# A helical minibinder against an SCP2 domain

The surface covered by this binder was a largely hydrophobic patch formed by two helices and the loop and short strand between them. It belongs to an SCP2 domain-containing protein from Acidimicrobiaceae. Every structure and effect on binding described here was predicted by computation, not measured.

Target: MESFDPEILEGLAKHEFLSQAWLEEFDNLTSRLGIEPISVSVPLRMNQLISGTPFGPEPITAHIDTTSGILEIGLGLVDEADLTITIDYETAKAMFVDMDPQRAVEAFLAGRVTVNGDITKLLGLAQVFATRDERVTAILRAITS

Starting binder: PTVEEIYEERLREAGALIVELLAGPRAREVLAKRVELRRRVMEAPTLEEKIRALEDFIAEMRQ

In silico complex, binder last:
């Protein structure tokens, strides 16, 4: 197991969640720490539309794909997704950066999160969050404003 | 407390309960029931009716 040096995260500039600079810094740090792709046995293809971003009126589009056996995340939509989720920027940030699933459930119940497609596939997302490397969580908190 | 404050409190209670139950053996059941709950909350025309939907859910799942 590669040892984690918290000093690598000290004094890092913070960026807006999902900005270009944020994406580049996240990718750079995960590479430097040798963080391996997460193995996921439950197949899922899911599109996300993230609304209300500070970057303009158009939602950010992203996808998750575990059908190869590892977690793959990218920008843009993929064809033949099992689910499409529409979620507001602050809720997505709370789930992804703050690890606050209760806020996501509250947003879902209040209608700020919409799920279209095979909702039973959400168990794959639970597996992703349950196996998330704590080094990834530390990076996300260090670089997100 | 205002009606809005009560609604927000019931949302927090329902959300906390759902998160708790998702970690246990009732996960598939609560996934289905939270979709039904969302429908009731979204379709309710008043905050009072939204609160009732949330309260009914909380009482049912805590049995």
């Amino acid at each position: 197991m590669e040892s984690f040096d918290p000093e690598i995260l000290e004094g890092l500039a913070k960026h807006e969640f999902l900005s270009q600079a944020w994406l580049e810094e996240f990718d750079n740090l995960t590479s430097r720490l040798g963080i391996e792709p997460i193995s996921v046995s439950v197949p899922l293809r899911m599109n996300q539309l993230i609304s209300g971003t500070p970057f303009g009126p158009e939602p950010i589009t992203a996808h998750i794909d575990t059908t190869s056996g590892i977690l793959e995340i990218g920008l843009g939509l993929v064809d033949e997704a099992d689910l499409t989720i529409t979620i507001d920027y602050e809720t997505a940030k709370a789930m992804f950066v703050d690890m606050d699933p209760q806020r996501a459930v509250e947003a879902f119940l209040a209608g700020r999160v919409t799920v279209n497609g095979d909702i039973t596939k959400l168990l794959g997302l639970a597996q992703v969050f349950a196996t998330r490397d704590e080094r990834v969580t530390a990076i996300l908190r260090a670089i997100t404003s | 407390p205002t009606v809005e404050e009560i609604y927000e409190e019931r949302l927090r209670e329902a959300g906390a309960l759902i998160v708790e139950l998702l970690a246990g053996p009732r996960a598939r059941e609560v996934l289905a029931k939270r979709v039904e709950l969302r429908r009731r909350v979204m379709e309710a025309p008043t905050l009072e009716e939204k609160i009732r939907a949330l309260e009914d859910f909380i009482a049912e799942m805590r049995q």

The binder had 63 residues in three helices, so residues numbered above 100 are always the target's. Each candidate was made from the running best and compared with it.

## The target's first contact helix and the loop beyond

The first candidate was G15E+R38L. Gly15, on binder helix 1, grazed Gln102, Val105 and Leu109, while Arg38, on helix 2, hydrogen-bonded to the backbone of Phe108 and Val113 and lay against Phe108 and Leu109. It ranked far lower than the start, with no reliable placement on the target. Leucine cannot make those side-chain bonds, and glutamate may have been crowded, so either could have been responsible.

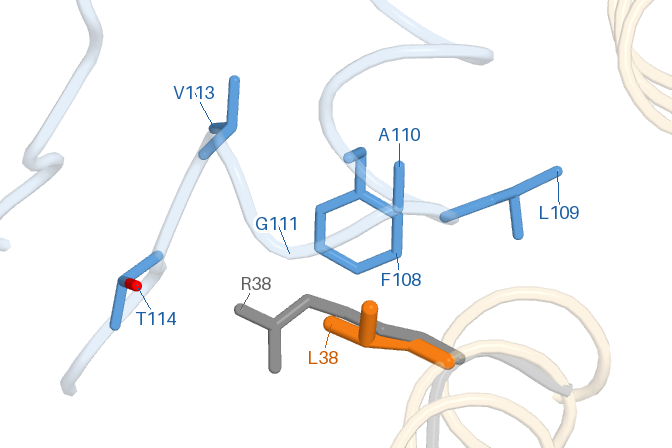
R38L laid onto the earlier pose, with the old side chain gray, the new one orange and target residues, including Phe108 and Val113, blue. In every panel, a dashed line is a polar contact in that particular model; the description keeps to bonds found in a majority of the models.

G15A+V30T added a methyl group at the same glycine and replaced Val30, which had no lasting target contact. Predicted affinity increased, and this became the running best. Ala15 rested against Val105 and Glu106, while Thr30 stayed clear. Alanine may have filled a small gap and steadied the helix, though its effect was not isolated.

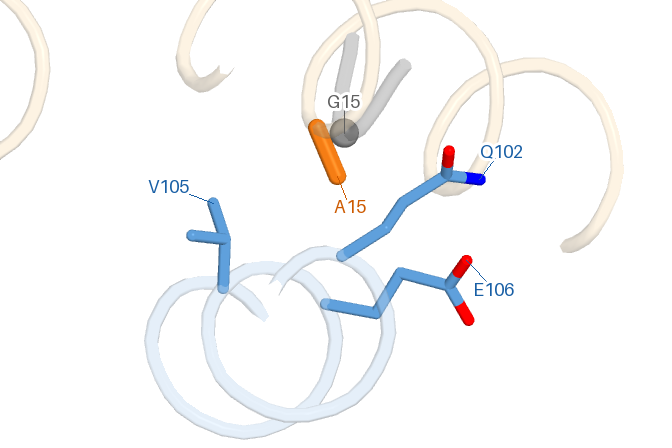
G15A beside target Gln102, Val105 and Glu106.

In A16G+I18L, both on helix 1, Ala16 had brushed Gln102 and Ile18 had covered Val105 and Leu109. The ranking hardly moved, and neither substitution was kept. The contacts persisted, suggesting that leucine could serve the same hydrophobic spot.

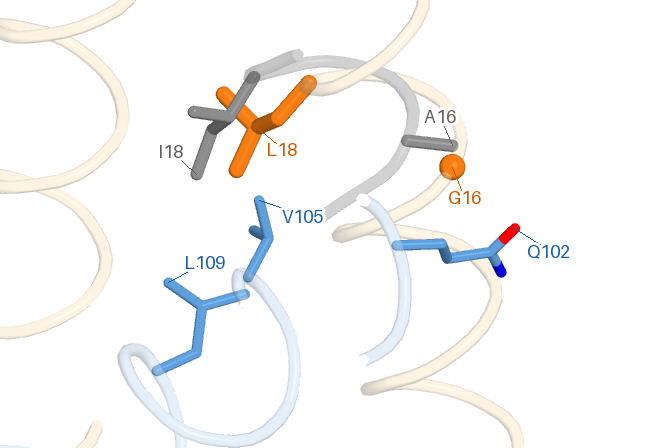
A16G+I18L with target Gln102, Val105 and Leu109.

E9D+A15G shortened Glu9, outside the interface, and removed the methyl facing Val105 and Glu106. It came out about level, leaving the running best in place. Gly15 touched the target only lightly, Arg34 left Phe108, and Arg38 lost a hydrogen bond it had acquired to Thr114. Apparently none of these contacts was decisive here.

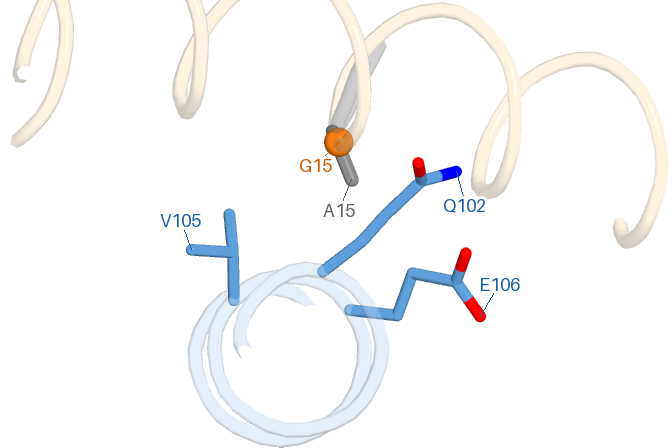
A15G opposite target Gln102, Val105 and Glu106.

R38M+M42L replaced the backbone-binding arginine along with Met42, which lay on Gly111 in the target's loop. The pair was predicted to weaken binding greatly, and no dependable complex emerged. Methionine has much of arginine's length but none of its side-chain hydrogen-bond donors, a plausible cause.

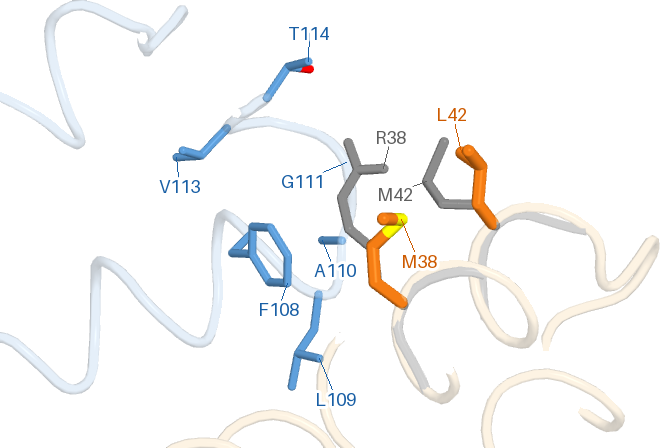
R38M+M42L laid onto the earlier pose, near target Phe108, Gly111 and Val113.

Y7W+A15L enlarged two helix 1 residues: Tyr7, which skimmed Ala110, and Ala15, seated against Val105 and Glu106. This candidate fell far behind in the prediction and could not be placed with confidence. Leucine may have been too large where the helices approached closely, although tryptophan could also have interfered.

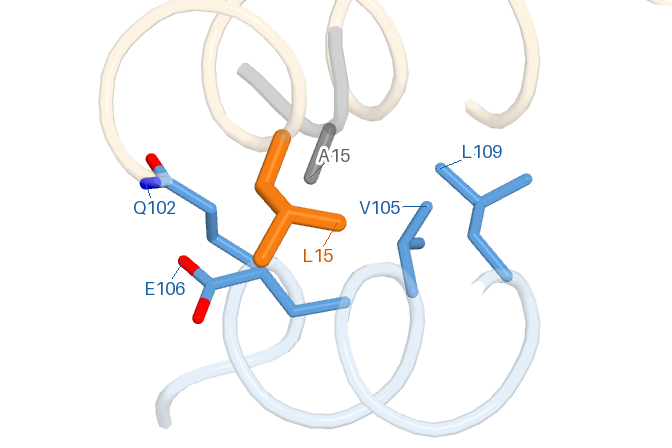
A15L laid onto the earlier pose, facing target Val105 and Glu106.

## Binder helix 2 and the patch from Phe108 to Leu123

E4R+R34A reversed the charge of Glu4, which made no steady contact, and trimmed Arg34, which leaned on Phe108. It ranked far higher, and both substitutions were carried forward. Arg4 stayed off the target, Ala34 only grazed Phe108 and Leu109, and Arg38 lost its bond to Thr114. The contacts do not explain the gain; perhaps a bulky cation had been costly beside Arg38 and a hydrophobic surface.

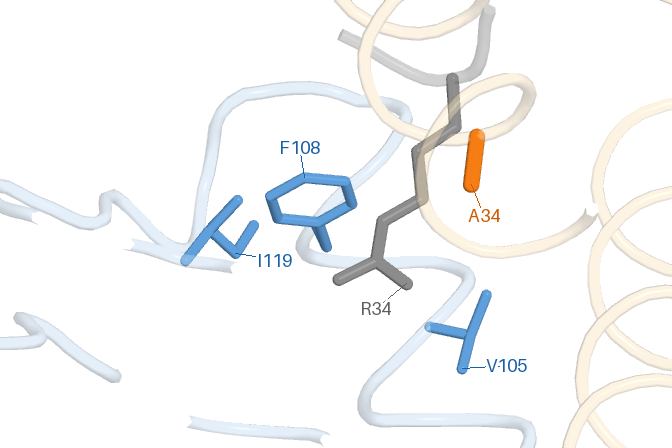
R34A near target Val105, Phe108 and Ile119.

Next, E9Q+R28Y neutralized the noncontacting Glu9 and replaced Arg28, by now only just reaching Leu123. Predicted affinity was essentially unchanged, and the pair was not retained. Tyr28 settled against Thr120 and Leu123, so extra packing at this edge seemed to offer little.

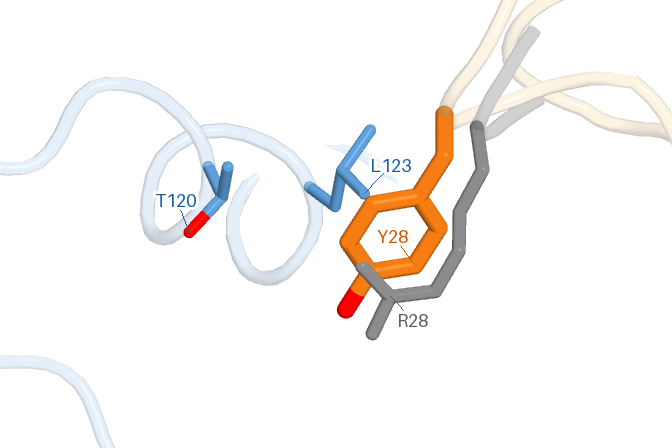
R28Y beside target Thr120 and Leu123.

A34L+R38M changed Ala34, in light contact with Phe108 and Leu109, and Arg38, still bonded to the target backbone. It ranked lower. Leu34 reached Leu109 and Met38 met Phe108 and Ile119, but the hydrogen bonds were gone. Binder Leu11 gained Ala110, while Arg12 lost Glu106, Ile18 lost Leu109 and Leu31 lost Ile119, suggesting a shift across the interface.

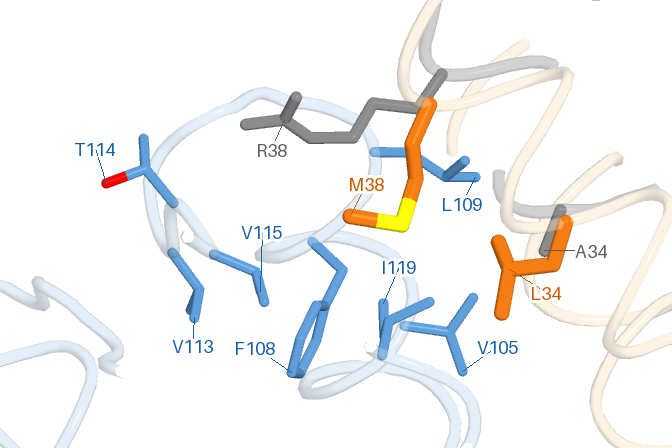
A34L+R38M among target Phe108, Leu109, Val113 and Ile119.

L31I+R38V put β-branched residues in place of that arginine and of Leu31, which spanned Ile119, Thr120 and Leu123. Predicted affinity decreased sharply. Ile31 held only Leu123, and Val38 touched Phe108 and Leu109 without hydrogen bonds; Leu11 also left Glu106. Both replacements probably lacked the necessary reach, and β-branching tends to suit helices less well.

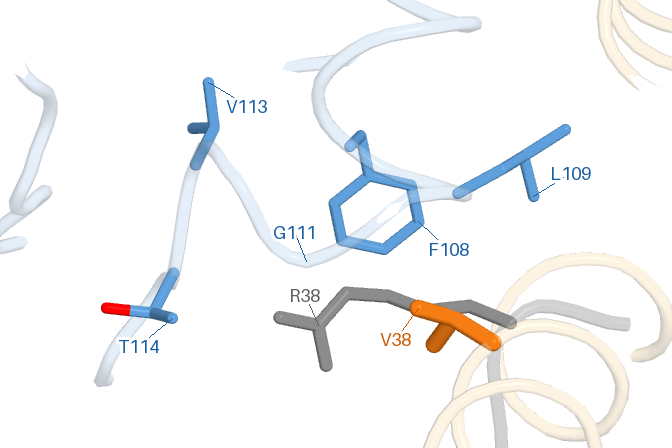
R38V with target Phe108, Leu109 and Val113.

I18E+L31V introduced a charge where Ile18 covered Val105 and Leu109, and shortened Leu31 over Ile119, Thr120 and Leu123. The combination was predicted to impair binding. Glu18 kept only Val105 and Val31 only Leu123, consistent with poorer hydrophobic coverage by both helices.

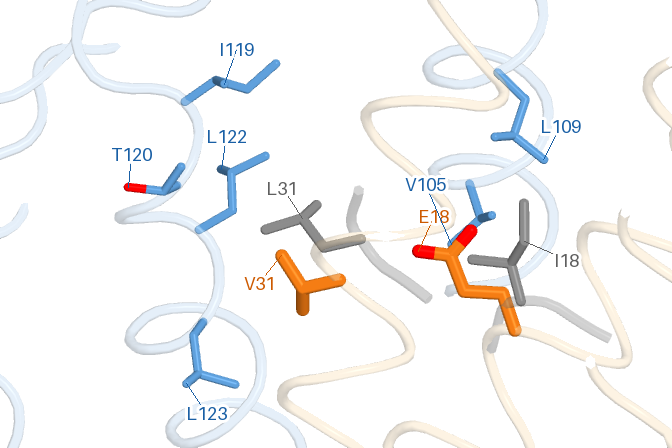
I18E+L31V against target Val105, Leu109, Ile119 and Leu123.

A16M+L31F enlarged Ala16, now resting on Gln102, and gave the same leucine's position an aromatic ring. It ranked about even and was not adopted. Met16 stayed on Gln102, while Phe31 preserved leucine's partners and added Leu122. The site appeared to accept a larger hydrophobe without rewarding it.

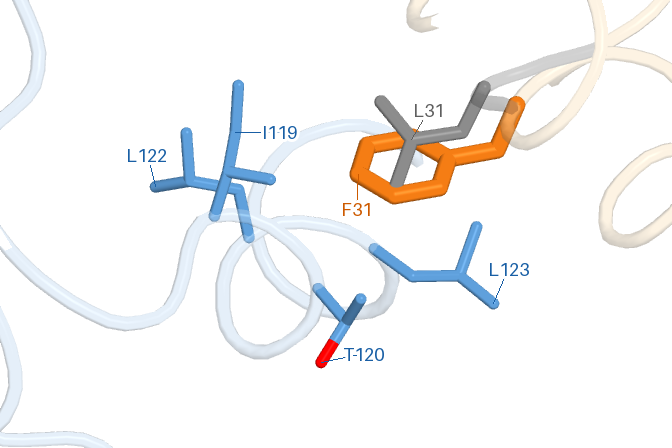
L31F with target Ile119, Thr120, Leu122 and Leu123.

A16R+L31P altered the same positions, facing Gln102 and the patch around Ile119. It came out behind in the prediction. Arg16 maintained the Gln102 contact, but Pro31 reached only Leu123. Proline is short and lacks a backbone amide hydrogen, so it may have cost both packing and helix stability.

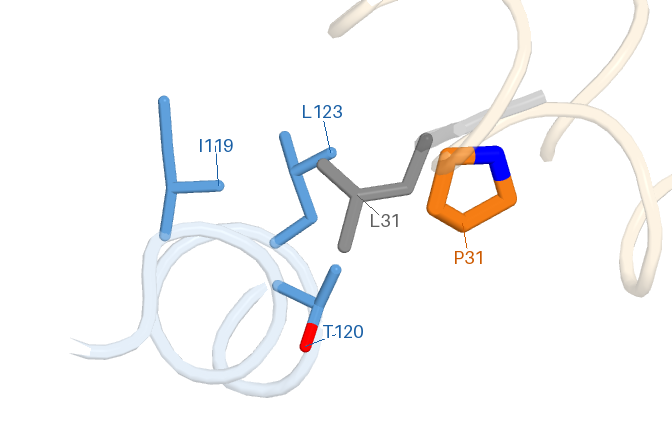
L31P near target Ile119, Thr120 and Leu123.

## Both binder helices around Leu109

R38L+M42Y exchanged the arginine bonded to Phe108 and Val113 and the methionine lying on Gly111. Predicted affinity decreased. Leu38 contacted Phe108, Leu109 and Ile119, Tyr42 found no stable partner, and the surrounding contacts shifted as they had with A34L+R38M. Hydrophobic packing again seemed a poor replacement for backbone hydrogen bonds.

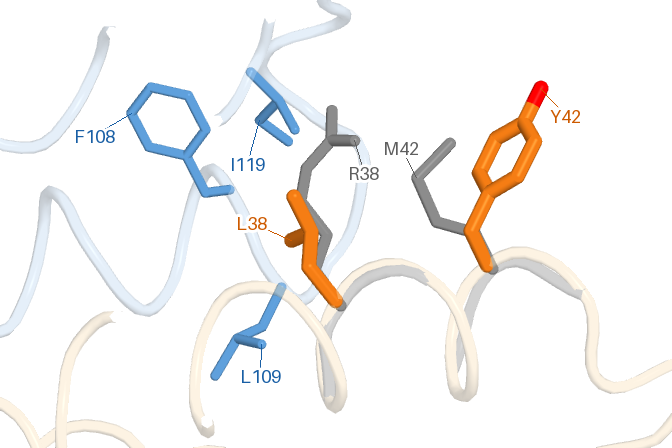
R38L+M42Y, with the old binder laid onto the new pose, beside target Phe108, Leu109 and Ile119.

On helix 1, L11M+R12M replaced Leu11, against Glu106 and Leu109, and Arg12, which touched Glu106 and hydrogen-bonded through its own backbone to Gln102. The prediction showed no clear difference, so the running best stood. Met11 added Ala110; Met12 lost Glu106 but kept the bond, as one would expect of a main-chain interaction.

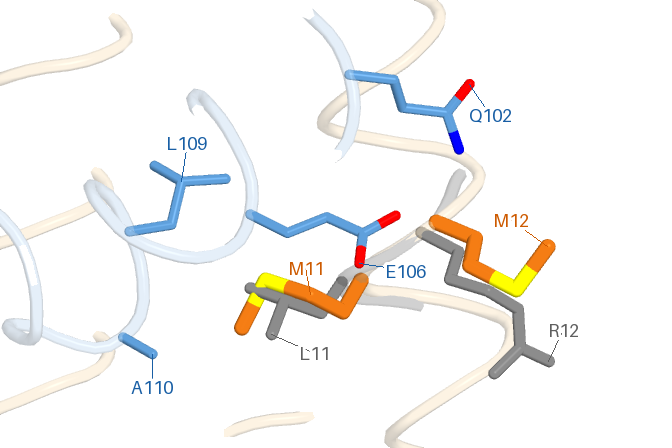
L11M+R12M alongside target Gln102, Glu106, Leu109 and Ala110.

L37M+R38M placed methionines at Leu37, a partner of Leu109, and at the neighboring backbone-binding arginine. This candidate ranked far lower. Both preserved the local packing and Leu11 gained Ala110, but the arginine's hydrogen bonds disappeared and Leu31 left Ile119. With so much packing intact, the missing guanidinium group was the likeliest cause.

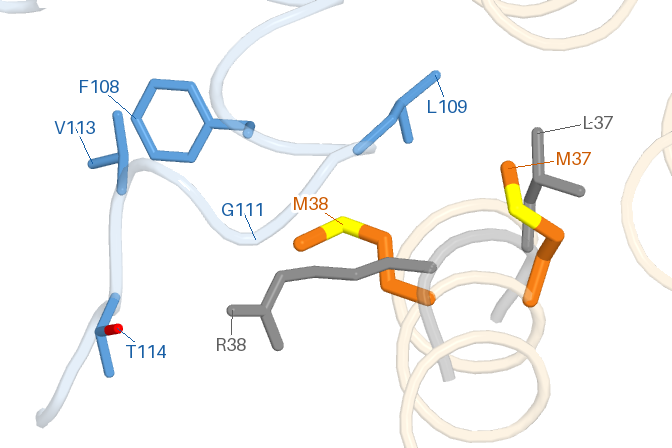
L37M+R38M near target Phe108, Leu109 and Val113.

A15G+A34R restored two starting residues, where Ala15 had met Val105 and Glu106 and Ala34 had brushed Phe108 and Leu109. It was predicted to weaken binding substantially. Gly15 only skimmed Gln102 and Val105, and Arg34 returned to Phe108. Since A15G had been tolerated alongside E9D, the returning arginine was the stronger suspect.

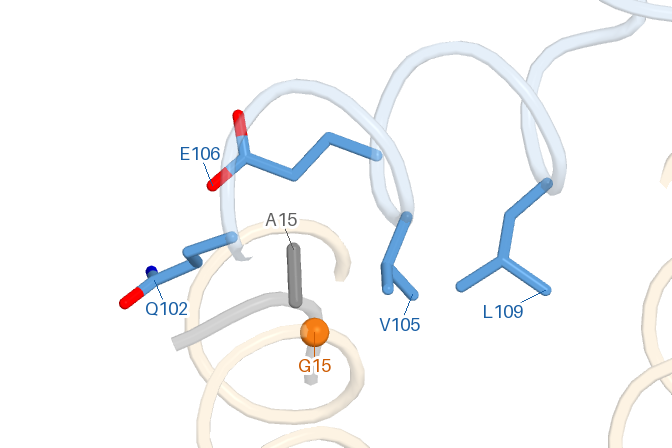
A15G facing target Gln102, Val105, Glu106 and Leu109.

L11A+I58M cut back Leu11, which lay across Glu106 and Leu109, and changed Ile58 on helix 3, outside the interface. It came out ahead in the prediction and became the running best. Ala11 made only glancing contact with those residues, and Met58 had no steady target partner. The contacts offer no explanation, and either substitution could have contributed.

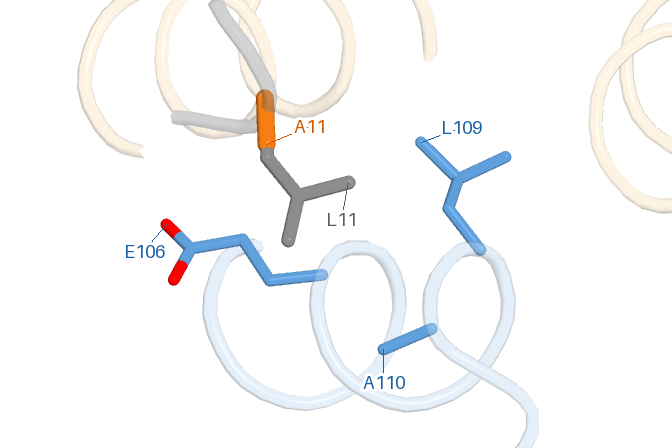
L11A beside target Glu106, Leu109 and Ala110.

A15L+A34I enlarged the alanine against Val105 and Glu106 and the one near Phe108 and Leu109. Predicted affinity decreased steeply. Leu15 kept alanine's partners, Ile34 met Phe108 and Arg28 gained Thr120, but Arg12 lost both its Gln102 bond and its Glu106 contact, and Ile18 left Leu109. The added bulk probably wedged helix 1 away from the target.

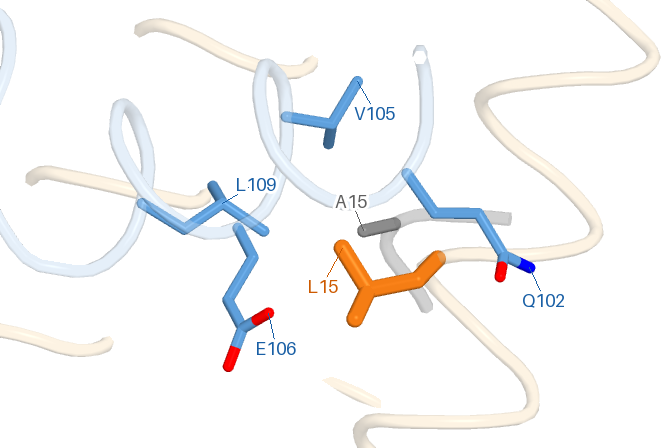
A15L with target Gln102, Val105, Glu106 and Leu109.

## The interface as a whole

The best design overall carried E4R+L11A+G15A+V30T+R34A+I58M. It ranked far higher than the start, and its interface was predicted with confidence.

Final binder: PTVREIYEERAREAAALIVELLAGPRARETLAKAVELRRRVMEAPTLEEKIRALEDFMAEMRQ

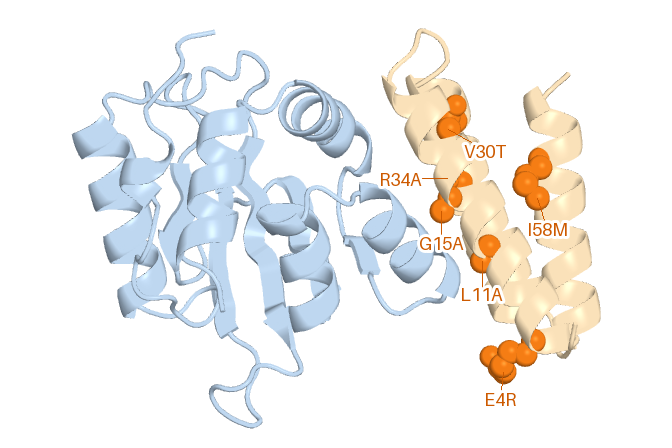
The final complex, with the target pale blue, the binder pale orange and side chains that differ from the start as orange spheres.

The predictions most consistently favored arginine at binder position 38, hydrogen-bonded to the backbone of target Phe108 and Val113. Every candidate with a hydrophobic replacement ranked lower, though each carried a second substitution. At position 31 they favored leucine or phenylalanine, able to span Ile119, Thr120 and Leu123, over isoleucine, valine or proline. At position 18, isoleucine or leucine covered Val105 and Leu109, whereas the candidate with glutamate fell behind. The Arg12 backbone bond to Gln102 completed the interface, together with Val19 on Pro101, Gln102 and Val105, Leu37 on Leu109, and Met42 on Gly111.

Among these anchors, the predictions favored small side chains, with alanine at positions 15 and 34 and possibly 11. Within the limits of paired substitutions, they argued against leucine or glutamate at 15 and bulky residues at 34, and gave no clear reward for additional contacts at the edges of the patch.